# Fitting an antibody to a bacterial nucleotidyl transferase domain

The binder, an antibody Fv, covers a patch of helices, strand and loops where hydrophobic side chains lie among charged ones. Its target is a bacterial polymerase nucleotidyl transferase domain-containing protein. All structures and binding outcomes here are computed, not measured.

Target: MNIDDIINFIKNNKKILKEQYGVVKIGIFGSFVKNNIKDDSDIDIVIEMDKESKTLHNFLELKRYLEKNLQREVDLGIESNLKQAVKKEIKSEIIYAY

Starting design: VH: QVQLQESGPGLVKPSETLSLTCTVSGGSIFYNQEVWGWIRQPPGKGLEWIGSIFGVDILFYNPSLKSRVTISVDTSKNQFSLKMNSMTAADTAVYYCARAKIKMSSKKYDKYYLSLDYWGQGTLVTVSS VL: QSALTQPPSVSGAPGQRVAISCTGSSANTGVGSAIHWYQQLPRTAPKLLIYGGSQRPSGVPDRFSGSQSGTSASLVITGLQPEDEADYFCQSFSIRLSRTVFGTGTKVTVL

A model of the two together, with the target as the first chain:
């Protein structure tokens, strides 16, 4: 599995991600972007959720959905929940699927 | 290594509002995959969860306390806070702040679980006139 | 206000085995919710002892073990030591209900 496989999955499931989980922005970063993938590497994903969908339940169900379909652990973060220093650190390496 | 420290007044008059702050120090967090909560313990009694926050704005509260409780975050100070209105003698307790790290459940359980892996030392709040 | 039910106290002599039950309803624990355990030494904050039904954090002795079946769980202390005298609480979290619930607490006395 490489970054293109992840991007294609996200694009093919955009309707579910938007309608069921309120995902308005989703990007990949970390080892899959840097081409430093190991057999047990987590997929680093950052999202933004619309305000009405932004609940702990939806976040955890989304994390479960992504892990089930990508068959790897997903380190899922909400961009608006990140500290500014962290946002600036990853900004240049994020590849947004939408 | 994460450390938590509660601060605030030890004495509150009946009907007044309790205001407590938890200062978080230690490690850098790339994702906000942690839940920050408030728990209290009346003297000689058990633990009661008050409420928690995920990130800066995802709040959930004990239904029995929800009408009186507000939890908020100040990211510039790395702090989260508790306000509890209309204090009574029954609210006299040691108040703890704590962290839960979101963990994938084992194969025996269908969902993620949140155990509380770091706790502050606790601060006694007495409600007395 | 809902709580997981624990016995108020258990006791044992040094070296003995003690067990603490934690019983909830499906309303309190939700379907498939793991039970976690905390040790609270006198005048100290609780400390995570067992998580995910049976997992020990680093630094917790293997004489502490946990098991869970459905909404019922058990904490077992083998080879009871004087320093094990403390209060023990179970806890669950329901993602569906977004609730944390603690047990009523059990005082362990070492005779």
């Amino acid at each position: 599995m490489n970054i293109d496989d992840i991007i294609n999955f996200i694009k093919n499931n955009k309707k579910i991600l938007k309608e069921q989980y309120g995902v308005v922005k989703i990007g990949i970063f970390g080892s899959f972007v840097k081409n430093n993938i190991k057999d047990d590497s987590d997929i680093d994903i950052v999202i933004e959720m619309d305000k009405e969908s932004k609940t702990l339940h939806n976040f955890l169900e989304l994390k479960r959905y992504l892990e089930k379909n990508l068959q790897r652990e997903v380190d899922l973060g909400i961009e608006s929940n990140l500290k500014q220093a962290v946002k600036k650190e990853i900004k240049s390496e994020i590849i947004y699927a939408y | 290594q994460v450390q938590l420290q509660e601060s605030g007044p030890g004495l509150v008059k009946p009907s007044e509002t309790l205001s407590l702050t938890c200062t978080v120090s230690g490690g850098s967090i790339f994702y906000n995959q942690e839940v920050w909560g408030w728990i209290r313990q009346p003297p000689g009694k058990g633990l009661e969860w008050i409420g928690s926050i995920f990130g800066v704005d995802i709040l959930f509260y004990n239904p029995s306390l929800k009408s009186r409780v507000t939890i908020s975050v100040d990211t510039s100070k790395n702090q989260f806070s508790l306000k509890m209105n209309s204090m009574t003698a029954a609210d006299t307790a040691v108040y703890y702040c704590a962290r839960a790290k979101i963990k994938m459940s084992s194969k025996k359980y269908d969902k993620y679980y949140l155990s509380l892996d770091y706790w502050g030392q606790g601060t006694l709040v007495t409600v007395s006139s | 206000q809902s709580a997981l039910t624990q016995p108020p106290s258990v006791s044992g002599a040094p070296g003995q085995r003690v067990a603490i039950s934690c019983t909830g309803s499906s309303a309190n624990t939700g379907v498939g919710s793991a039970i976690h355990w905390y040790q609270q030494l006198p005048r100290t904050a609780p400390k995570l002892l067992i998580y995910g039904g049976s997992q020990r954090p680093s630094g917790v002795p293997d004489r502490f073990s946990g098991s869970q079946s459905g909404t019922s769980a058990s904490l077992v202390i083998t080879g009871l030591q004087p320093e094990d005298e403390a209060d023990y609480f179970c806890q669950s979290f329901s993602i569906r209900l977004s609730r944390t619930v603690f047990g009523t607490g059990t005082k362990v006395t070492v005779l």

Numbering is sequential along each chain. Binder residues are marked VH or VL, and unmarked residues are the target's. Each round modifies the baseline, the best design so far.

## The heavy-chain loops and their light-chain neighbours

Problem 1. Say we engineer Y to P at VH position 31 and I to L at VL position 95. The tyrosine contacts F29, G77 and the D75 backbone; the isoleucine, H57 and L60. Predicted gain, loss or no real change?

Solution. No real change. Proline makes no steady contact, while leucine keeps both partners and adds L56. The tyrosine's contacts may be dispensable.

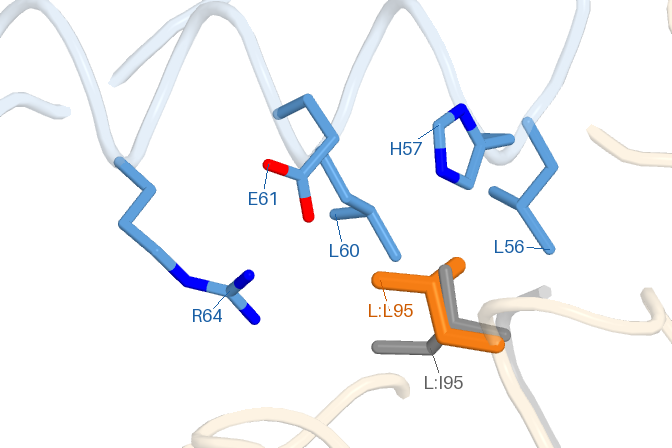
I to L at VL position 95 near L56, H57 and L60, with the old side chain gray, the new orange and the target blue. In every panel, a dashed line is a polar contact in that particular model; the text counts only contacts that most of the models share.

Problem 2. VH N32 grazes N81 and L82; VH I58 packs against K54, T55 and L56. Do N to R at position 32 and I to L at position 58 improve predicted binding?

Solution. No, it regresses. Arginine pairs with D75, but leucine loses L56, so side-chain shape may matter here.

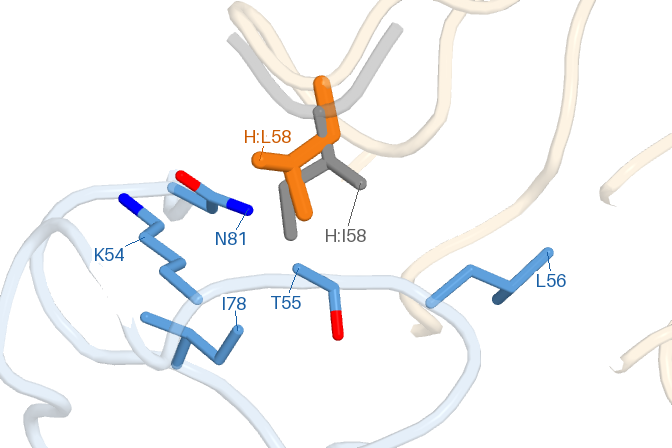
I to L at VH position 58, beside K54, T55 and L56.

Problem 3. VH F30 brushes L82, and VH I58 lies against K54, T55 and L56. Is it correct that F to Y at position 30 with I to Y at position 58 outperforms the baseline?

Solution. Incorrect; predicted binding is far worse, with no reliable pose. A ring may be too bulky at position 58, though no contacts confirm this.

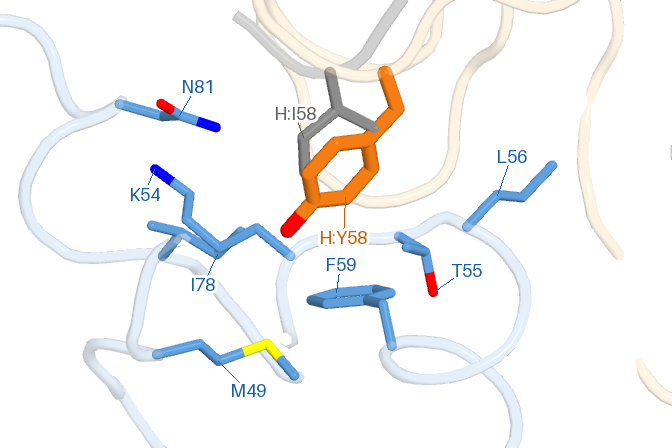
I to Y at VH position 58, near K54, T55, L56 and F59.

Problem 4. Take Q to K at VH position 33, which hydrogen-bonds to the L76 backbone, and F to T at VH position 54, which covers L56 and F59. Gain, loss or no change?

Solution. A predicted loss. Lysine pairs with D42 and E73, but threonine hardly reaches L56. The pose shifts, and VH D57 loses its salt bridge to K54. Threonine is probably too small for this hydrophobic spot.

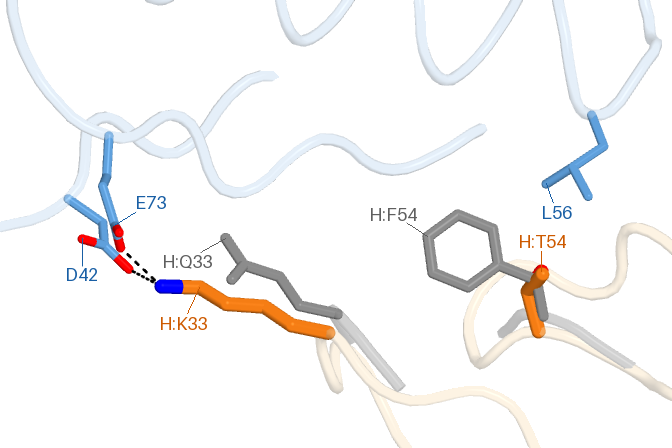
Q to K at VH position 33 and F to T at VH position 54, old binder overlaid on the new pose, with D42, L56 and E73.

Problem 5. VH F54 covers L56 and F59; VH Y112 packs along L60, K63 and R64 and hydrogen-bonds to E67. Do F to R at position 54 and Y to R at position 112 help?

Solution. No, predicted binding falls sharply and no dependable pose emerges. Positive charge plausibly suits neither the hydrophobic patch nor the neighbourhood of K63 and R64.

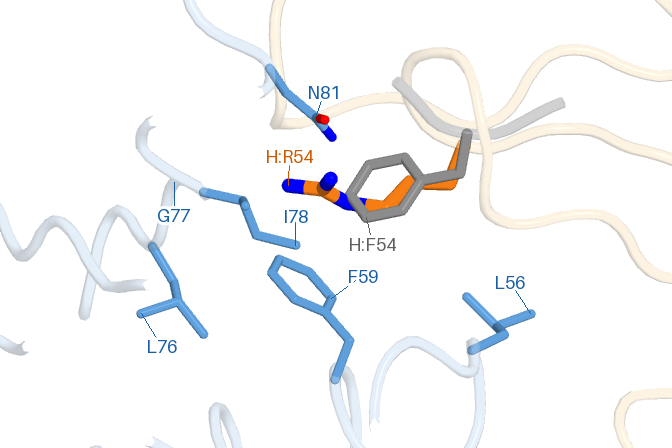
F to R at VH position 54, near L56 and F59.

## CDR-H3 and the surrounding loops

Problem 6. Does Y to V at VH position 112, with R to T at VL position 96, outperform the baseline? The tyrosine spans L60, K63, R64 and E67; the arginine grazes H57.

Solution. No; predicted performance is on par. Valine only brushes R64, and threonine H57. The contacts do not explain why losing the ring costs so little.

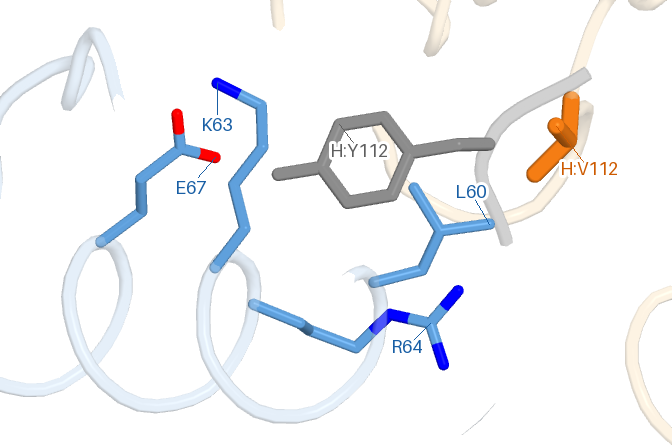
Y to V at VH position 112, beside L60, K63, R64 and E67.

Problem 7. Say we introduce L to T at VH position 59, which has no steady contact, and M to K at VH position 104, which rests against E73. Gain, loss or neither?

Solution. A predicted gain, and both substitutions enter the baseline. Threonine stays off the target, while lysine forms salt bridges with E67 and E73. Charge pairing is the likely reason, though neither substitution is tested alone.

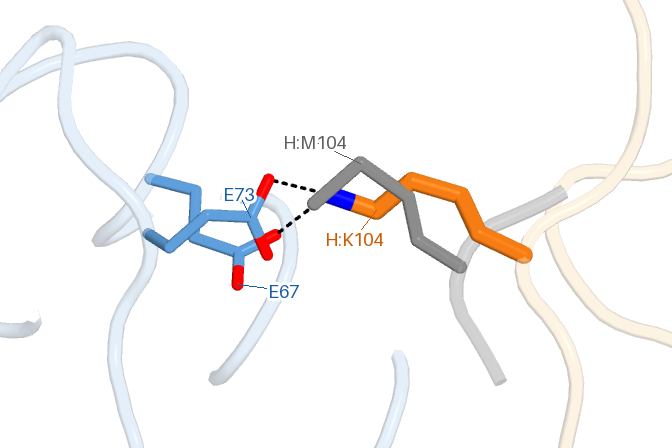
M to K at VH position 104, with E67 and E73.

Problem 8. VH F54 contacts L56 and F59; VH Y112 now contacts L60 and K63. Are F to Y at position 54 and Y to N at position 112 an improvement?

Solution. No, a predicted regression. Tyrosine keeps only F59, asparagine has no steady partner, and VH K104 loses its bridge to E73. Added polarity may suit these sites poorly, despite some new contacts elsewhere.

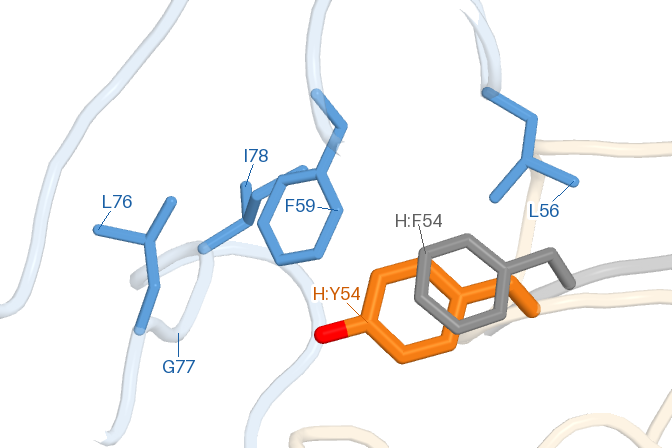
F to Y at VH position 54, near L56 and F59.

Problem 9. VH G55 skims N81, and VH F60 packs against L56. Is it correct that G to M at position 55 with F to W at position 60 beats the baseline?

Solution. Incorrect; the predictions are level. Methionine reaches F59, G77 and I78 and bonds to N81 through its backbone, while tryptophan retains L56. Why the extra contacts bring nothing is unclear.

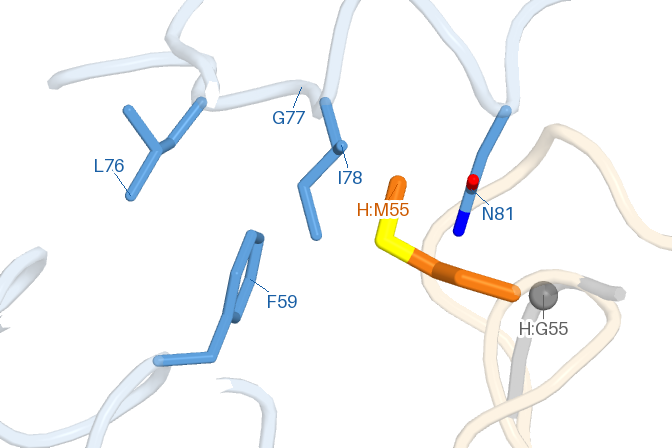
G to M at VH position 55, near F59, G77, I78 and N81.

Problem 10. Consider D to G at VH position 110 and S to Y at VL position 33. Neither original residue steadily touches the target. Gain, loss or no change?

Solution. A predicted gain, and both are carried forward. The glycine backbone hydrogen-bonds to R64, VH K111 stops packing against R64, and the tyrosine makes no steady contact. Glycine's flexibility may let the loop settle, but the credit cannot be divided.

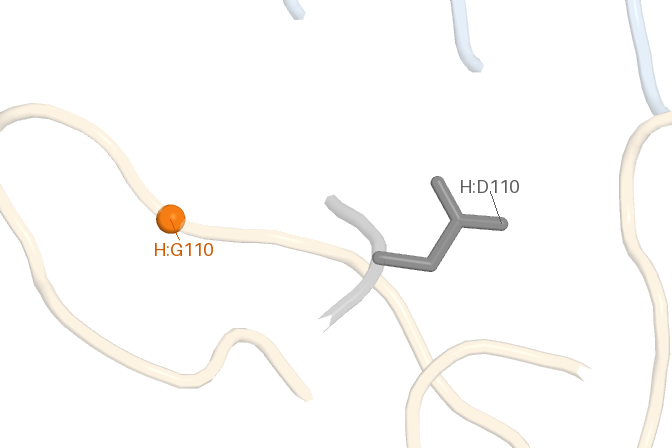
D to G at VH position 110, old binder overlaid on the new pose, with no target residue close enough to draw.

## CDR-H1, CDR-H2 and the side of CDR-H3

Problem 11. VH F30 now contacts K83, and VH Y31 contacts F29, D75 and L82. Do F to Y at position 30 and Y to F at position 31 improve predicted binding?

Solution. No; it is neither better nor worse. Position 30 loses contact, while position 31 adds L76 and G77. This tolerance points toward position 58 as the trouble in round 3.

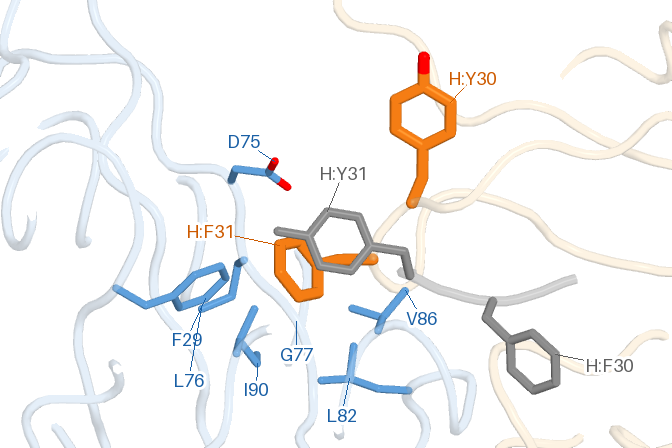
F to Y at VH position 30 and Y to F at VH position 31, near F29, D75, G77 and L82.

Problem 12. VH F54 covers L56 and F59, and VH V56 meets N81. Does F to L at position 54 with V to I at position 56 outperform the baseline?

Solution. No; it is predicted to underperform. Isoleucine keeps N81, but leucine loses L56, and the VH G110 bond to R64 disappears. Hydrophobicity alone seems insufficient at position 54.

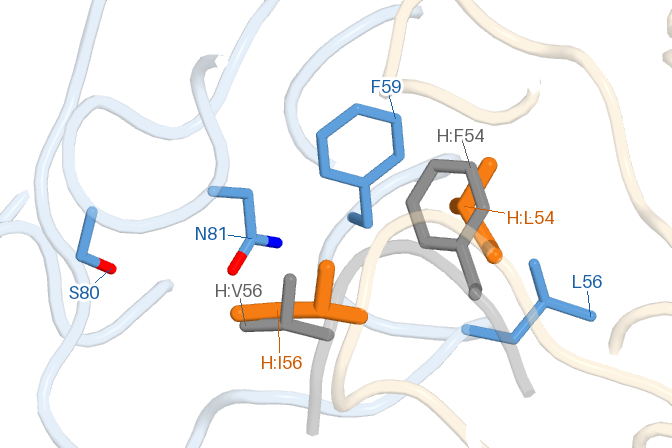
F to L at VH position 54 and V to I at VH position 56, with L56, F59, S80 and N81.

Problem 13. Say we make F to Y at VH position 60, against L56, and K to R at VH position 111, which grazes R64. Gain, loss or neither?

Solution. A predicted loss. Tyrosine retains L56, but arginine sits close to R64 and the VH G110 bond is lost. Repulsion between like charges is a plausible cause.

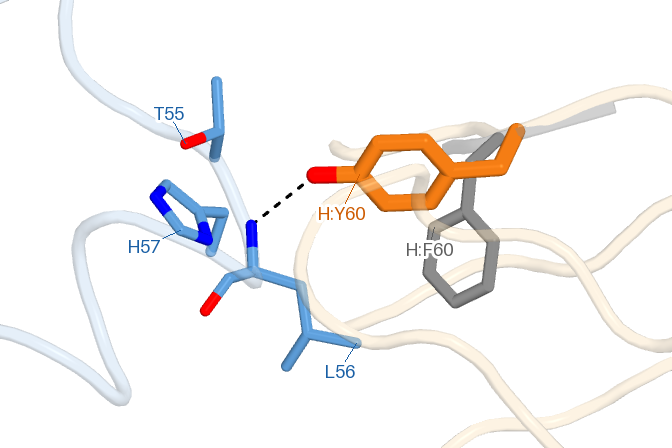
F to Y at VH position 60, beside T55, L56 and H57.

Problem 14. VH N32 now contacts F59 and G77; VH I58 contacts K54, T55 and L56. Do N to V at position 32 and I to T at position 58 help?

Solution. No, predicted binding regresses. Valine has no steady contact and threonine keeps only T55. Reduced packing at either site could be responsible.

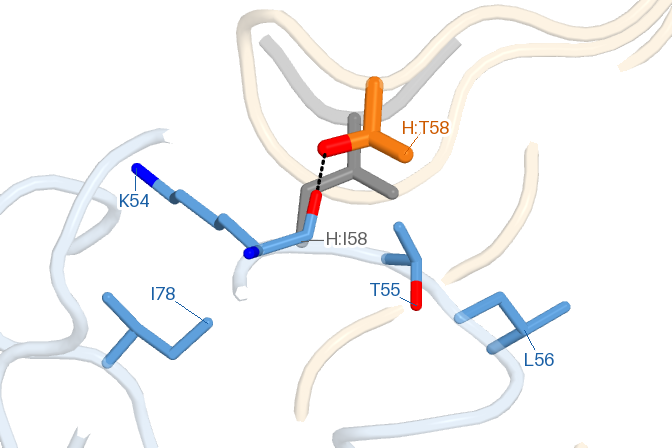
I to T at VH position 58, near K54, T55 and L56.

Problem 15. VH V56 meets N81, while VH Y109 has no steady partner. Is it correct that V to I at position 56 with Y to G at position 109 beats the baseline?

Solution. Incorrect; predicted performance is on par. Isoleucine skims S80 and N81, and glycine stays clear. This suggests that position 54 drives the loss in round 12.

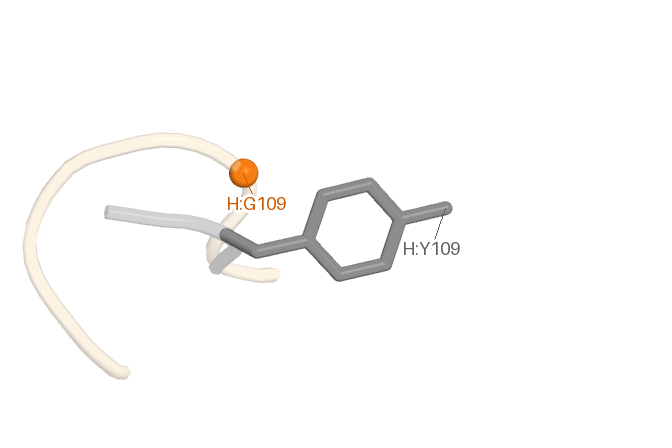
Y to G at VH position 109, with no target residue close enough to draw.

Problem 16. Take I to V at VH position 58, against K54, T55 and L56, and Y to K at VH position 112, against L60 and K63 and bonded to E67. Gain, loss or no change?

Solution. A large predicted loss. Valine loses L56, and lysine trades the ring's packing for a salt bridge with E67. Nearby K63 and R64 may make that charge costly.

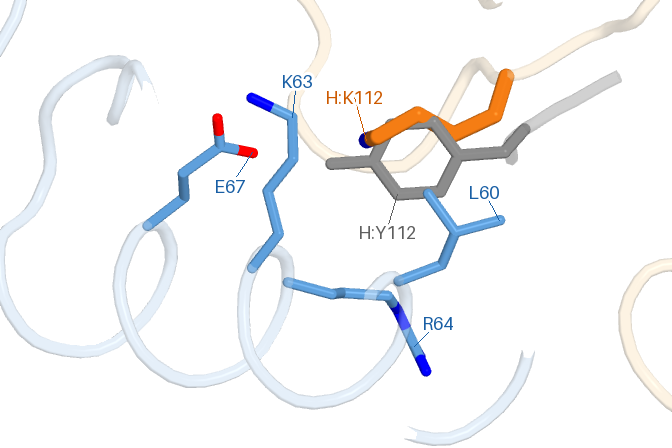
Y to K at VH position 112, among L60, K63, R64 and E67.

Problem 17. VH Y31 contacts F29, D75 and L82; VH Y112 contacts L60, K63 and E67. Do Y to W at position 31 and Y to F at position 112 improve predicted binding?

Solution. No; it holds level. Tryptophan makes no steady contact, and phenylalanine packs along L60, K63 and R64, so the E67 hydrogen bond seems optional. VH I58 also loses L56, so that contact alone cannot explain the earlier losses.

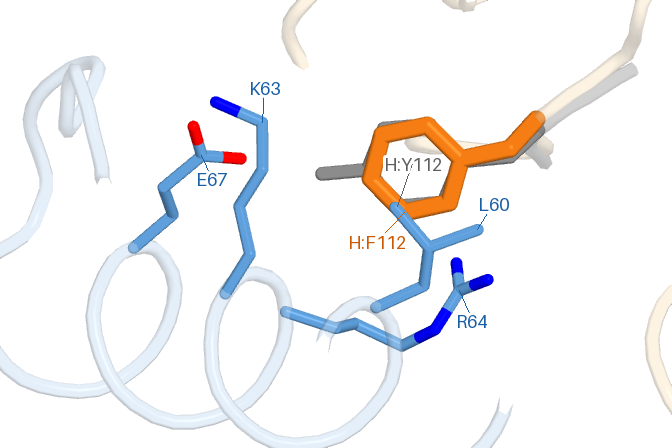
Y to F at VH position 112, beside L60, K63, R64 and E67.

Problem 18. VH F30 touches K83; VH Y112 touches L60, K63 and E67. Does F to L at position 30 with Y to P at position 112 outperform the baseline?

Solution. No; it is predicted to underperform. Leucine contacts N81 and K83, and proline L60 and R64. Since valine is tolerated at position 112, proline's backbone constraint may matter more than its size.

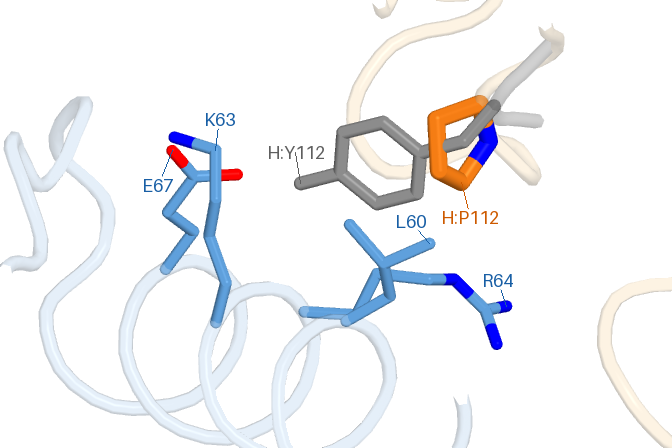
Y to P at VH position 112, near L60, K63, R64 and E67.

## The whole interface

The best design comes from round 10. It carries L to T at VH position 59, M to K at VH position 104, D to G at VH position 110 and S to Y at VL position 33. It is predicted to bind better than the start, with moderate confidence in the modelled interface.

Final design: VH: QVQLQESGPGLVKPSETLSLTCTVSGGSIFYNQEVWGWIRQPPGKGLEWIGSIFGVDITFYNPSLKSRVTISVDTSKNQFSLKMNSMTAADTAVYYCARAKIKKSSKKYGKYYLSLDYWGQGTLVTVSS VL: QSALTQPPSVSGAPGQRVAISCTGSSANTGVGYAIHWYQQLPRTAPKLLIYGGSQRPSGVPDRFSGSQSGTSASLVITGLQPEDEADYFCQSFSIRLSRTVFGTGTKVTVL

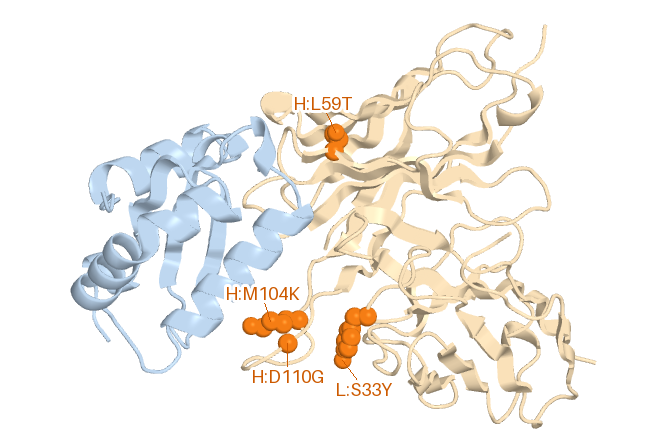
The final complex, target pale blue and binder pale orange, with changed side chains as orange spheres.

Substitutions come in pairs, so these preferences are inferences. The predictions favor hydrophobic cover over L56, F59 and L60, supplied by VH F54, I58, F60 and I102 and VL F93 and I95. Keep VH F54 and VH I58 in particular, since every variant replacing either fares worse.

Around that core, they favor VH D57 opposite K54, lysine at VH position 104 between E67 and E73, and glycine at VH position 110 for backbone bonding to R64. VH position 112 accepts Y, F or V, and VH position 31 is permissive. Avoid arginine at VH position 111 and positive charge, asparagine or proline at VH position 112, and do not expect a new salt bridge to make up for lost packing.